# Designing a minibinder for plastocyanin

The target is plastocyanin from green plants.

Target sequence: AQIVKLGGDDGSLAFVPSKISVAAGEAIEFVNNAGFPHNIVFDEDAVPAGVDADAISYDDYLNSKGETVVRKLSTPGVYGVYCEPHAGAGMKMTITVQ

Starting binder: QEERAYKEKIKKMLEELDEEDRRNLLRFLRTWVEANMGGGEGLSEEELLEAAAKDPELRKEFFKKFRRIMRRRKRR

Every structure here is computed, and every verdict on binding is drawn from those models rather than from measurement.

## Design 1

Is it harmful or helpful to change the binder's lysine 64 to serine, lysine 65 to glutamine, arginine 71 to tryptophan and arginine 72 to glutamine?

Result: Very harmful, the prediction says. In the starting design, which is the current lead, these helix 4 residues touch the target's Tyr82 and form salt bridges with its Glu84, Glu44, Asp54 and Asp59. Without their positive charges no reliable complex emerges, though no single replacement can be blamed.

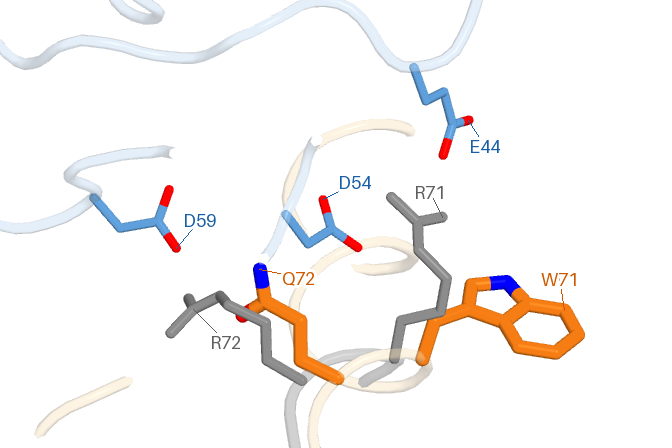
Arginine 71 to tryptophan and arginine 72 to glutamine, overlaid on the earlier pose, with old side chains gray, new ones orange and target Glu44, Asp54 and Asp59 blue. Each close-up shows one of several predicted models, with close polar atoms joined by dashes; the text goes by what most predictions agree on, which may be fewer bonds.

## Design 2

What verdict would you give phenylalanine 28 to leucine, alanine 35 to isoleucine, arginine 68 to tyrosine and arginine 72 to lysine?

Result: Unfavourable; predicted binding drops sharply. The binder has no dependable placement. One suspect is the loss of Arg68, which pairs with the target's Asp54, Asp59 and Glu84 in a way neutral tyrosine cannot.

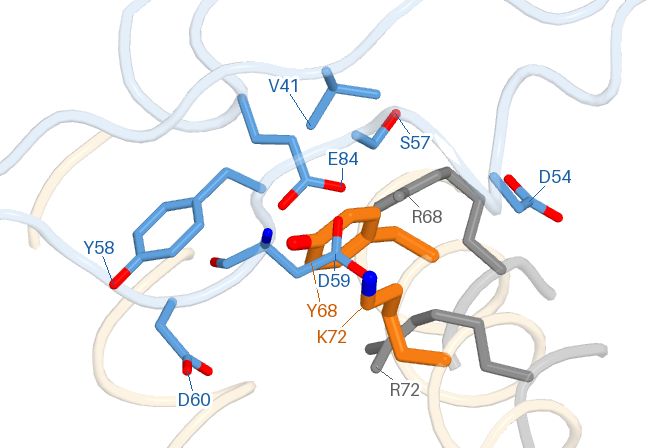
Arginine 68 to tyrosine and arginine 72 to lysine, overlaid on the earlier pose near target Asp54, Asp59 and Glu84.

## Design 3

Should I prioritize phenylalanine 28 to methionine?

Result: No; predicted binding falls. Both side chains reach from helix 2 to the target's Glu84 and Pro85. A rigid ring may fit there better than a flexible chain, but the contacts alone don't explain the drop.

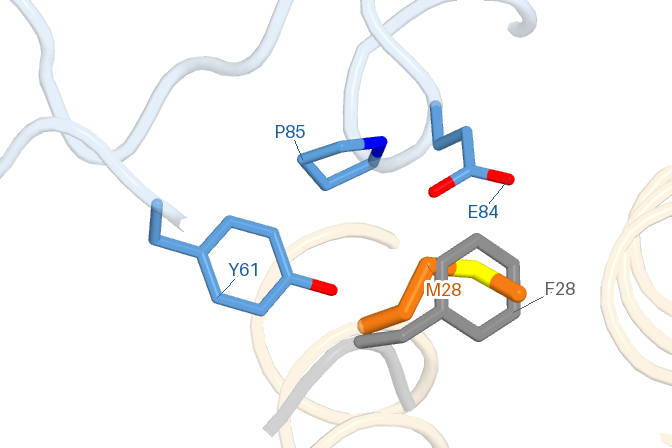
Phenylalanine 28 to methionine beside target Tyr61, Glu84 and Pro85.

## Design 4

Is affinity affected positively, negatively or not at all by arginine 27 to lysine, tryptophan 32 to methionine, arginine 71 to glutamate and arginine 75 to isoleucine?

Result: Very negatively, as modelled. The docking becomes uncertain. Glu71 puts a negative charge where arginine paired with the target's Glu44 and Asp54, and Ile75 cannot pair with its Asp52. The helix 2 replacements may contribute too.

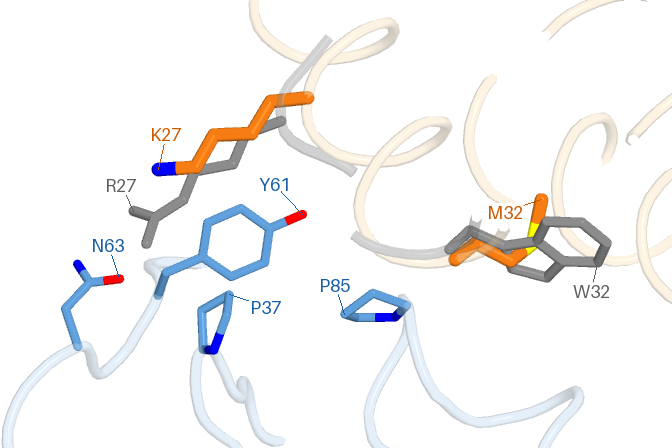
Arginine 27 to lysine and tryptophan 32 to methionine near target Pro37, Tyr61, Asn63 and Pro85.

## Design 5

At your best estimate, does arginine 68 to valine strengthen, weaken or preserve binding?

Result: Weakens it greatly, by this prediction. Arg68 lies against the target's Val41 while bridging its Asp54, Asp59 and Glu84. Short, uncharged valine alone is enough to leave no credible pose, suggesting that this arginine anchors helix 4.

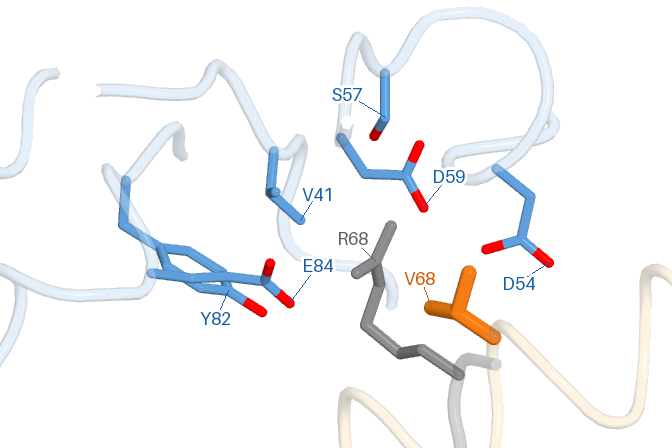
Arginine 68 to valine among target Val41, Asp54, Asp59 and Glu84.

## Design 6

Is arginine 27 to isoleucine harmful or helpful?

Result: Helpful in the model, and this becomes the current lead. Ile27 stays against the target's Tyr61 but gives up arginine's contact with Pro37 and hydrogen bond to Asn63. Elsewhere, binder Asn24 hydrogen-bonds to the target's Asp59 backbone, and binder Arg75 reaches its Asp54. A compact hydrophobic group may suit the tyrosine ring, or the gain may come from these adjustments.

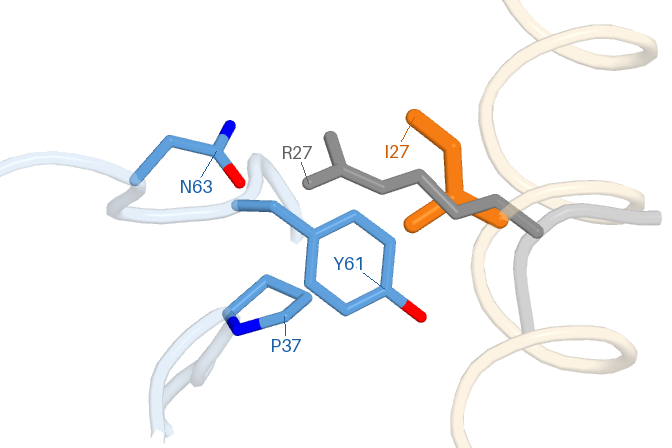
Arginine 27 to isoleucine beside target Pro37, Tyr61 and Asn63.

## Design 7

What is the verdict on glutamate 20 to alanine, phenylalanine 28 to leucine, arginine 71 to asparagine and arginine 75 to alanine?

Result: Unfavourable; computed binding goes down. Ala20 removes a like charge near the target's Asp60, and Leu28 still meets its Glu84 and Pro85. However, the arginines' salt bridges to target Glu44, Asp52 and Asp54 vanish, plausibly outweighing any relief.

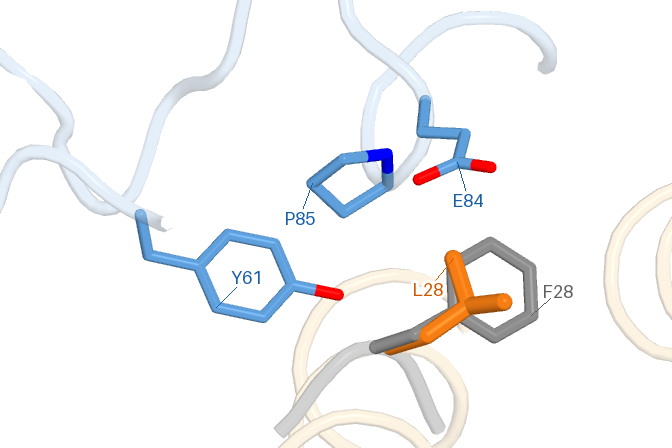
Phenylalanine 28 to leucine near target Tyr61, Glu84 and Pro85.

## Design 8

Should I prioritize asparagine 24 to phenylalanine, phenylalanine 28 to tyrosine, lysine 64 to asparagine and arginine 75 to asparagine?

Result: No; expected binding falls steeply. The model cannot place this binder with confidence. Phe24 lacks the polar side chain asparagine offers near the target's Asp59, and Asn75 lacks the charge for its Asp52 and Asp54, but the effects cannot be separated.

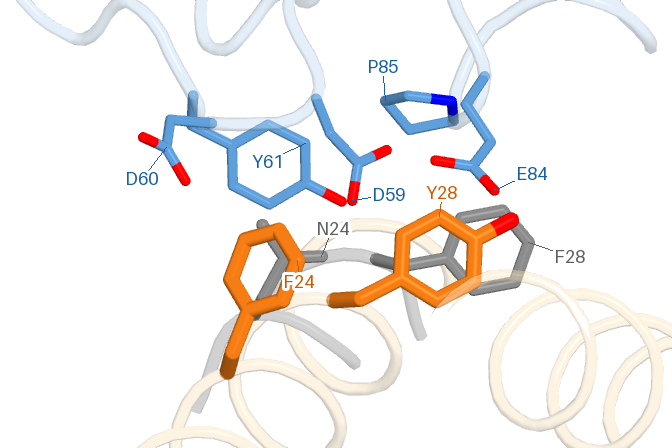
Phenylalanine 28 to tyrosine and asparagine 24 to phenylalanine near target Asp59, Tyr61, Glu84 and Pro85.

## Design 9

How does isoleucine 27 to leucine rate for affinity: positive, negative or null?

Result: Strongly negative, the model suggests. Leucine still touches the target's Tyr61, but the links from binder Asn24 to target Asp59 and binder Arg75 to target Asp54 disappear. Hydrophobicity alone seems insufficient; branching may matter, though the contacts hardly explain so large a drop.

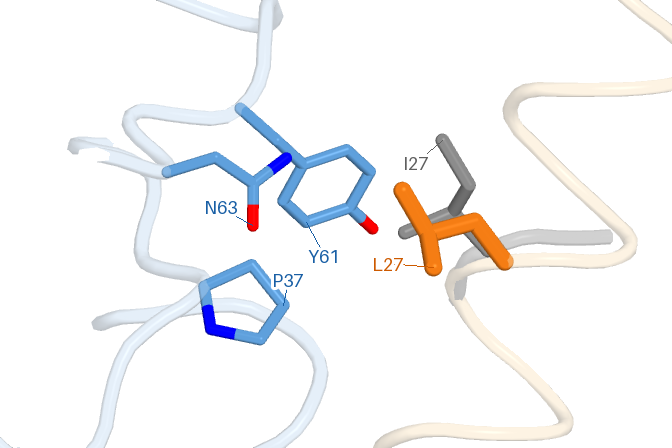
Isoleucine 27 to leucine beside target Pro37, Tyr61 and Asn63.

## Design 10

Would you expect arginine 68 to glutamate to strengthen, weaken or preserve binding?

Result: A large weakening is predicted. The salt bridges from this position to the target's Asp54, Asp59 and Glu84 give way to a like charge beside Glu84. Binder Lys65 picks up Asp59, apparently without compensating. As with valine, the acidic cluster seems to miss its positive partner.

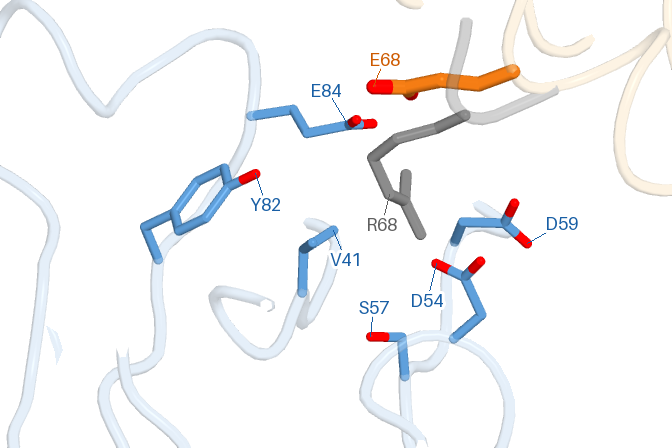
Arginine 68 to glutamate among target Val41, Asp54, Asp59 and Glu84.

## Design 11

Is threonine 31 to asparagine harmful or helpful?

Result: Neither, apparently; predicted binding is about level, and the current lead stays. Asn31, in helix 2, keeps threonine's contacts with the target's Pro37 and Pro85 but loses His86. Either small polar side chain seems acceptable against these prolines.

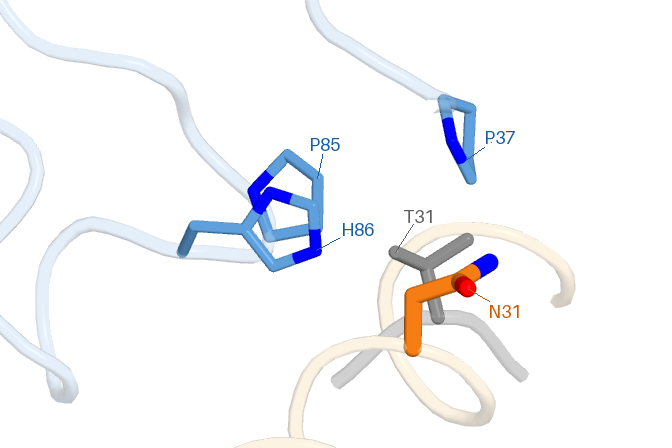
Threonine 31 to asparagine beside target Pro37, Pro85 and His86.

## Design 12

What verdict would you give lysine 65 to methionine?

Result: Unfavourable; modelled binding goes far down. Methionine rests against the target's Glu84 as lysine does, but forms no salt bridge. Because the two are similar in length, charge is the likely difference.

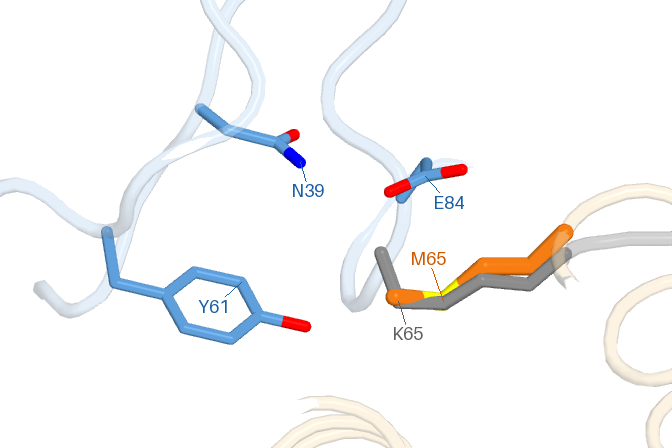
Lysine 65 to methionine near target Asn39, Tyr61 and Glu84.

## Design 13

Should I put alanine 35 to glutamate high on my list?

Result: No; predicted binding falls a long way. From helix 2, alanine only grazes the target's Leu13 and His86. Glutamate presses against both, while binder Trp32 loses target Pro85. The added bulk may crowd the site, or the charge may sit poorly beside leucine.

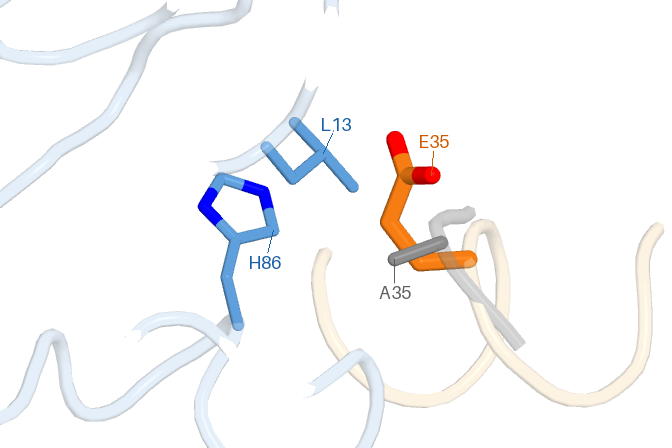
Alanine 35 to glutamate beside target Leu13 and His86.

## Design 14

Positive, negative or null for affinity: glutamate 20 to tyrosine, lysine 65 to tyrosine, arginine 71 to histidine and arginine 75 to tyrosine?

Result: Very negative, by computation. Tyr20 and Tyr65 hydrogen-bond to the target's Asp60 and Tyr61, respectively. Yet positions 65, 71 and 75 all lose their salt bridges, and neutral hydrogen bonds are probably poor substitutes on this acidic surface.

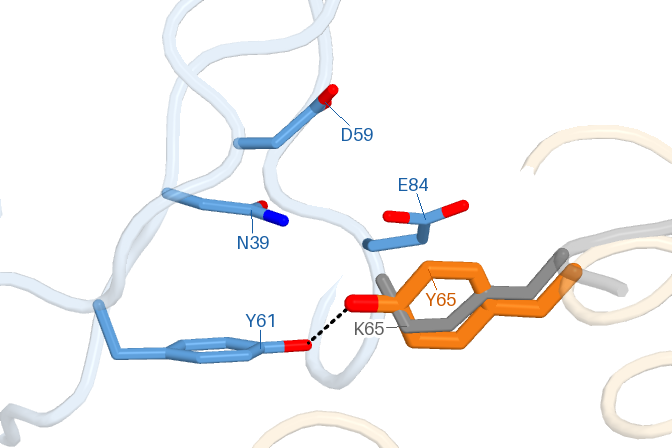
Lysine 65 to tyrosine near target Asp59, Tyr61 and Glu84.

## Design 15

What is your estimate for asparagine 36 to glutamate: stronger, weaker or unchanged binding?

Result: Stronger, by this prediction, and it becomes the current lead. Asn36, in helix 2, merely brushes the target's Pro85, whereas the longer glutamate hydrogen-bonds to its Ala89 backbone. Binder Trp32 also gains target Gly88, and binder Asn24 shifts its hydrogen bonding from Asp59 to Tyr61. An acid can apparently help where it finds a backbone partner.

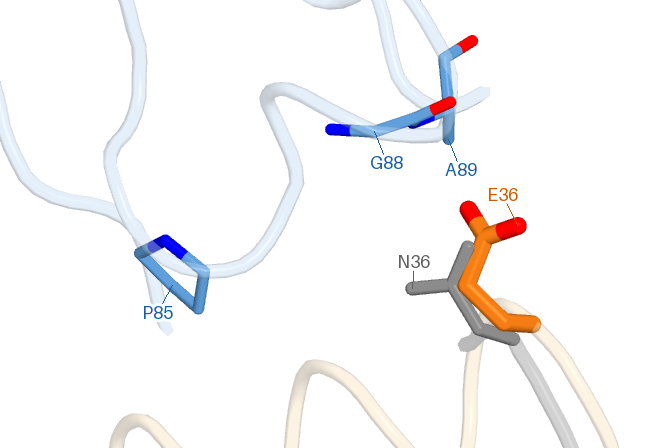
Asparagine 36 to glutamate near target Pro85, Gly88 and Ala89.

## Design 16

Is it harmful or helpful to change aspartate 21 to glutamate, asparagine 24 to histidine, isoleucine 27 to arginine and arginine 73 to isoleucine?

Result: Helpful, the prediction says, so all four carry into the current lead. His24 stays against the target's Tyr61, keeping a backbone hydrogen bond, and binder Phe28 gains one to that tyrosine. The restored Arg27 recovers target Pro37 and Asn63, while positions 21 and 73 make no lasting target contact. Since isoleucine outperformed arginine earlier, the choice at 27 may depend on its neighbours, but no replacement is isolated here.

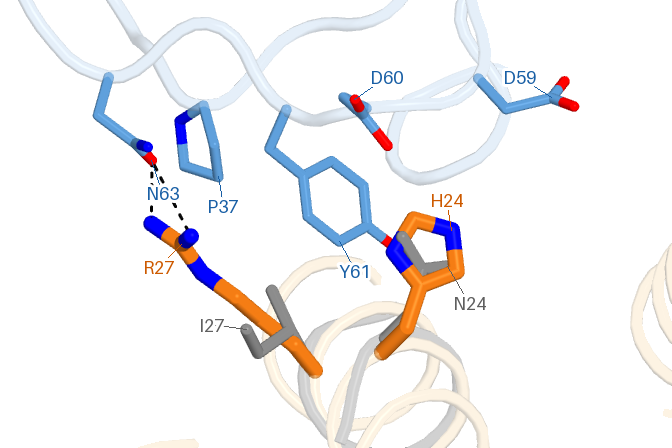
Asparagine 24 to histidine and isoleucine 27 to arginine near target Pro37, Tyr61 and Asn63.

## Design 17

What is the verdict on glutamate 57 to lysine, glutamate 61 to tyrosine, lysine 65 to asparagine and arginine 71 to leucine?

Result: Unfavourable; computed binding drops heavily. The binder's Lys57 hydrogen-bonds to the target's Gly88 backbone, and its new tyrosine to target Tyr82 and Glu84. But Asn65 and Leu71 surrender their salt bridges, and binder His24 leaves target Tyr61. Those losses probably dominate.

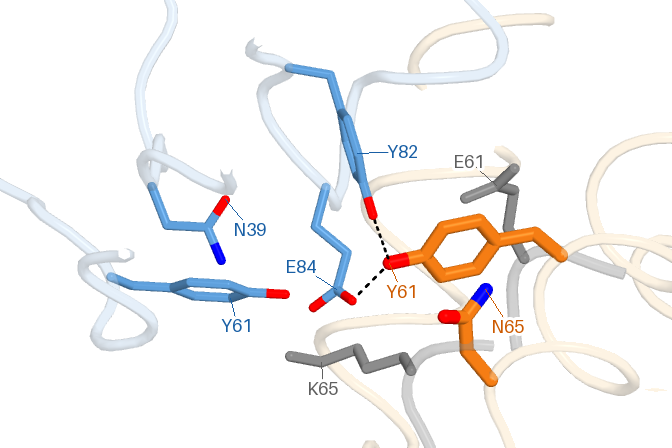
Glutamate 61 to tyrosine and lysine 65 to asparagine near target Tyr82 and Glu84.

## Design 18

Should I prioritize phenylalanine 28 to methionine in the current lead?

Result: No; predicted binding falls here too. Methionine keeps the contacts with target Tyr61, Glu84 and Pro85, but binder Trp32 slips off Pro85. The phenylalanine ring may help seat its neighbour.

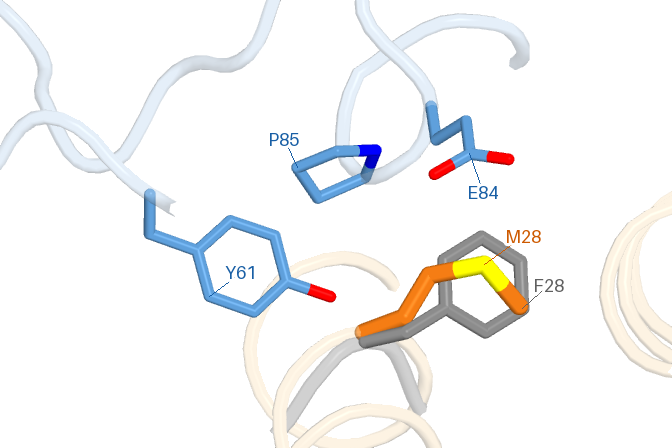
Phenylalanine 28 to methionine beside target Tyr61, Glu84 and Pro85.

## Design 19

How do arginine 27 to asparagine, tryptophan 32 to asparagine, glutamate 36 to arginine and arginine 71 to lysine rate for affinity?

Result: Strongly negative, as modelled, so the current lead stands. Lys71 preserves the salt bridges to target Glu44 and Asp54, and Asn32 and Arg36 find hydrogen bonds to the target's backbone. However, binder residues 24, 27 and 28 all lose target Tyr61, and tryptophan's broad contact surface is gone. A looser helix 2 is a plausible cause.

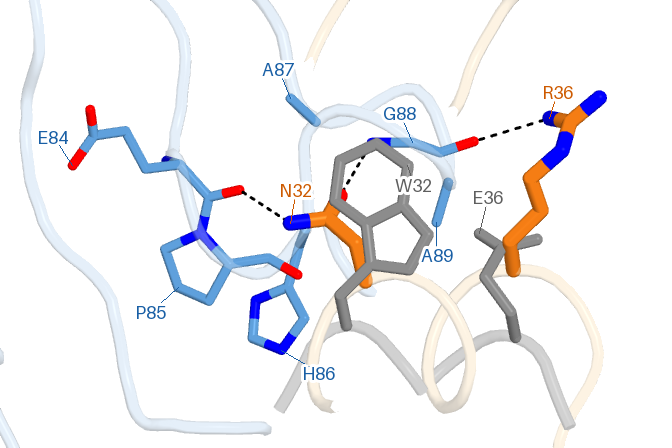
Tryptophan 32 to asparagine and glutamate 36 to arginine along target Glu84 to Ala89.

## What plastocyanin wants from a binder

The best overall is design 16, predicted to bind far better than the start. It carries Glu21, His24, Glu36 and Ile73, with position 27 back at arginine.

Final sequence: QEERAYKEKIKKMLEELDEEERRHLLRFLRTWVEAEMGGGEGLSEEELLEAAAKDPELRKEFFKKFRRIMRRIKRR

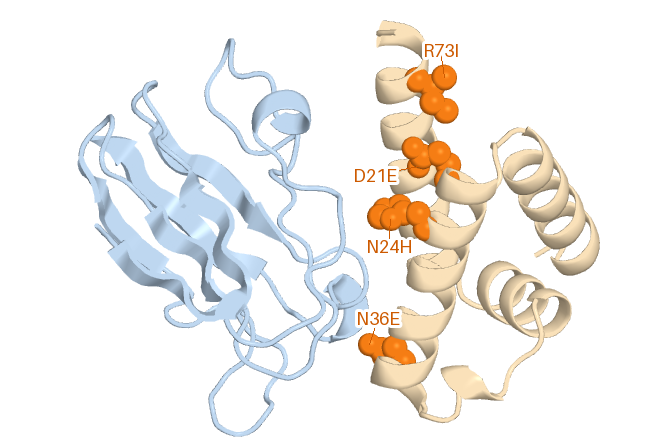
The final complex, with the target pale blue, the binder pale orange and side chains that differ from the start as orange spheres.

On binder helix 4, the predictions favor long, positive side chains facing the target's acidic patch. The evidence is clearest for Arg68, against target Asp54, Asp59 and Glu84, and Lys65, against Glu84. Binder Lys64, Arg71, Arg72 and Arg75 extend the network to target Asp43, Glu44, Asp54, Asp59 and Asp52, although they were only changed in groups.

On helix 2, they favor a close fit: binder His24 and Arg27 at target Tyr61, the rings of Phe28 and Trp32 at target Pro85, a small polar residue at 31, alanine at 35, and Glu36 reaching the target's Ala89 backbone. Isoleucine also serves at 27 in an earlier setting.

The models argue against removing or reversing the positive charges on helix 4, and against leucine at 27, methionine at 28 or glutamate at 35. In these designs, new hydrogen bonds do not make up for lost salt bridges to the acidic patch.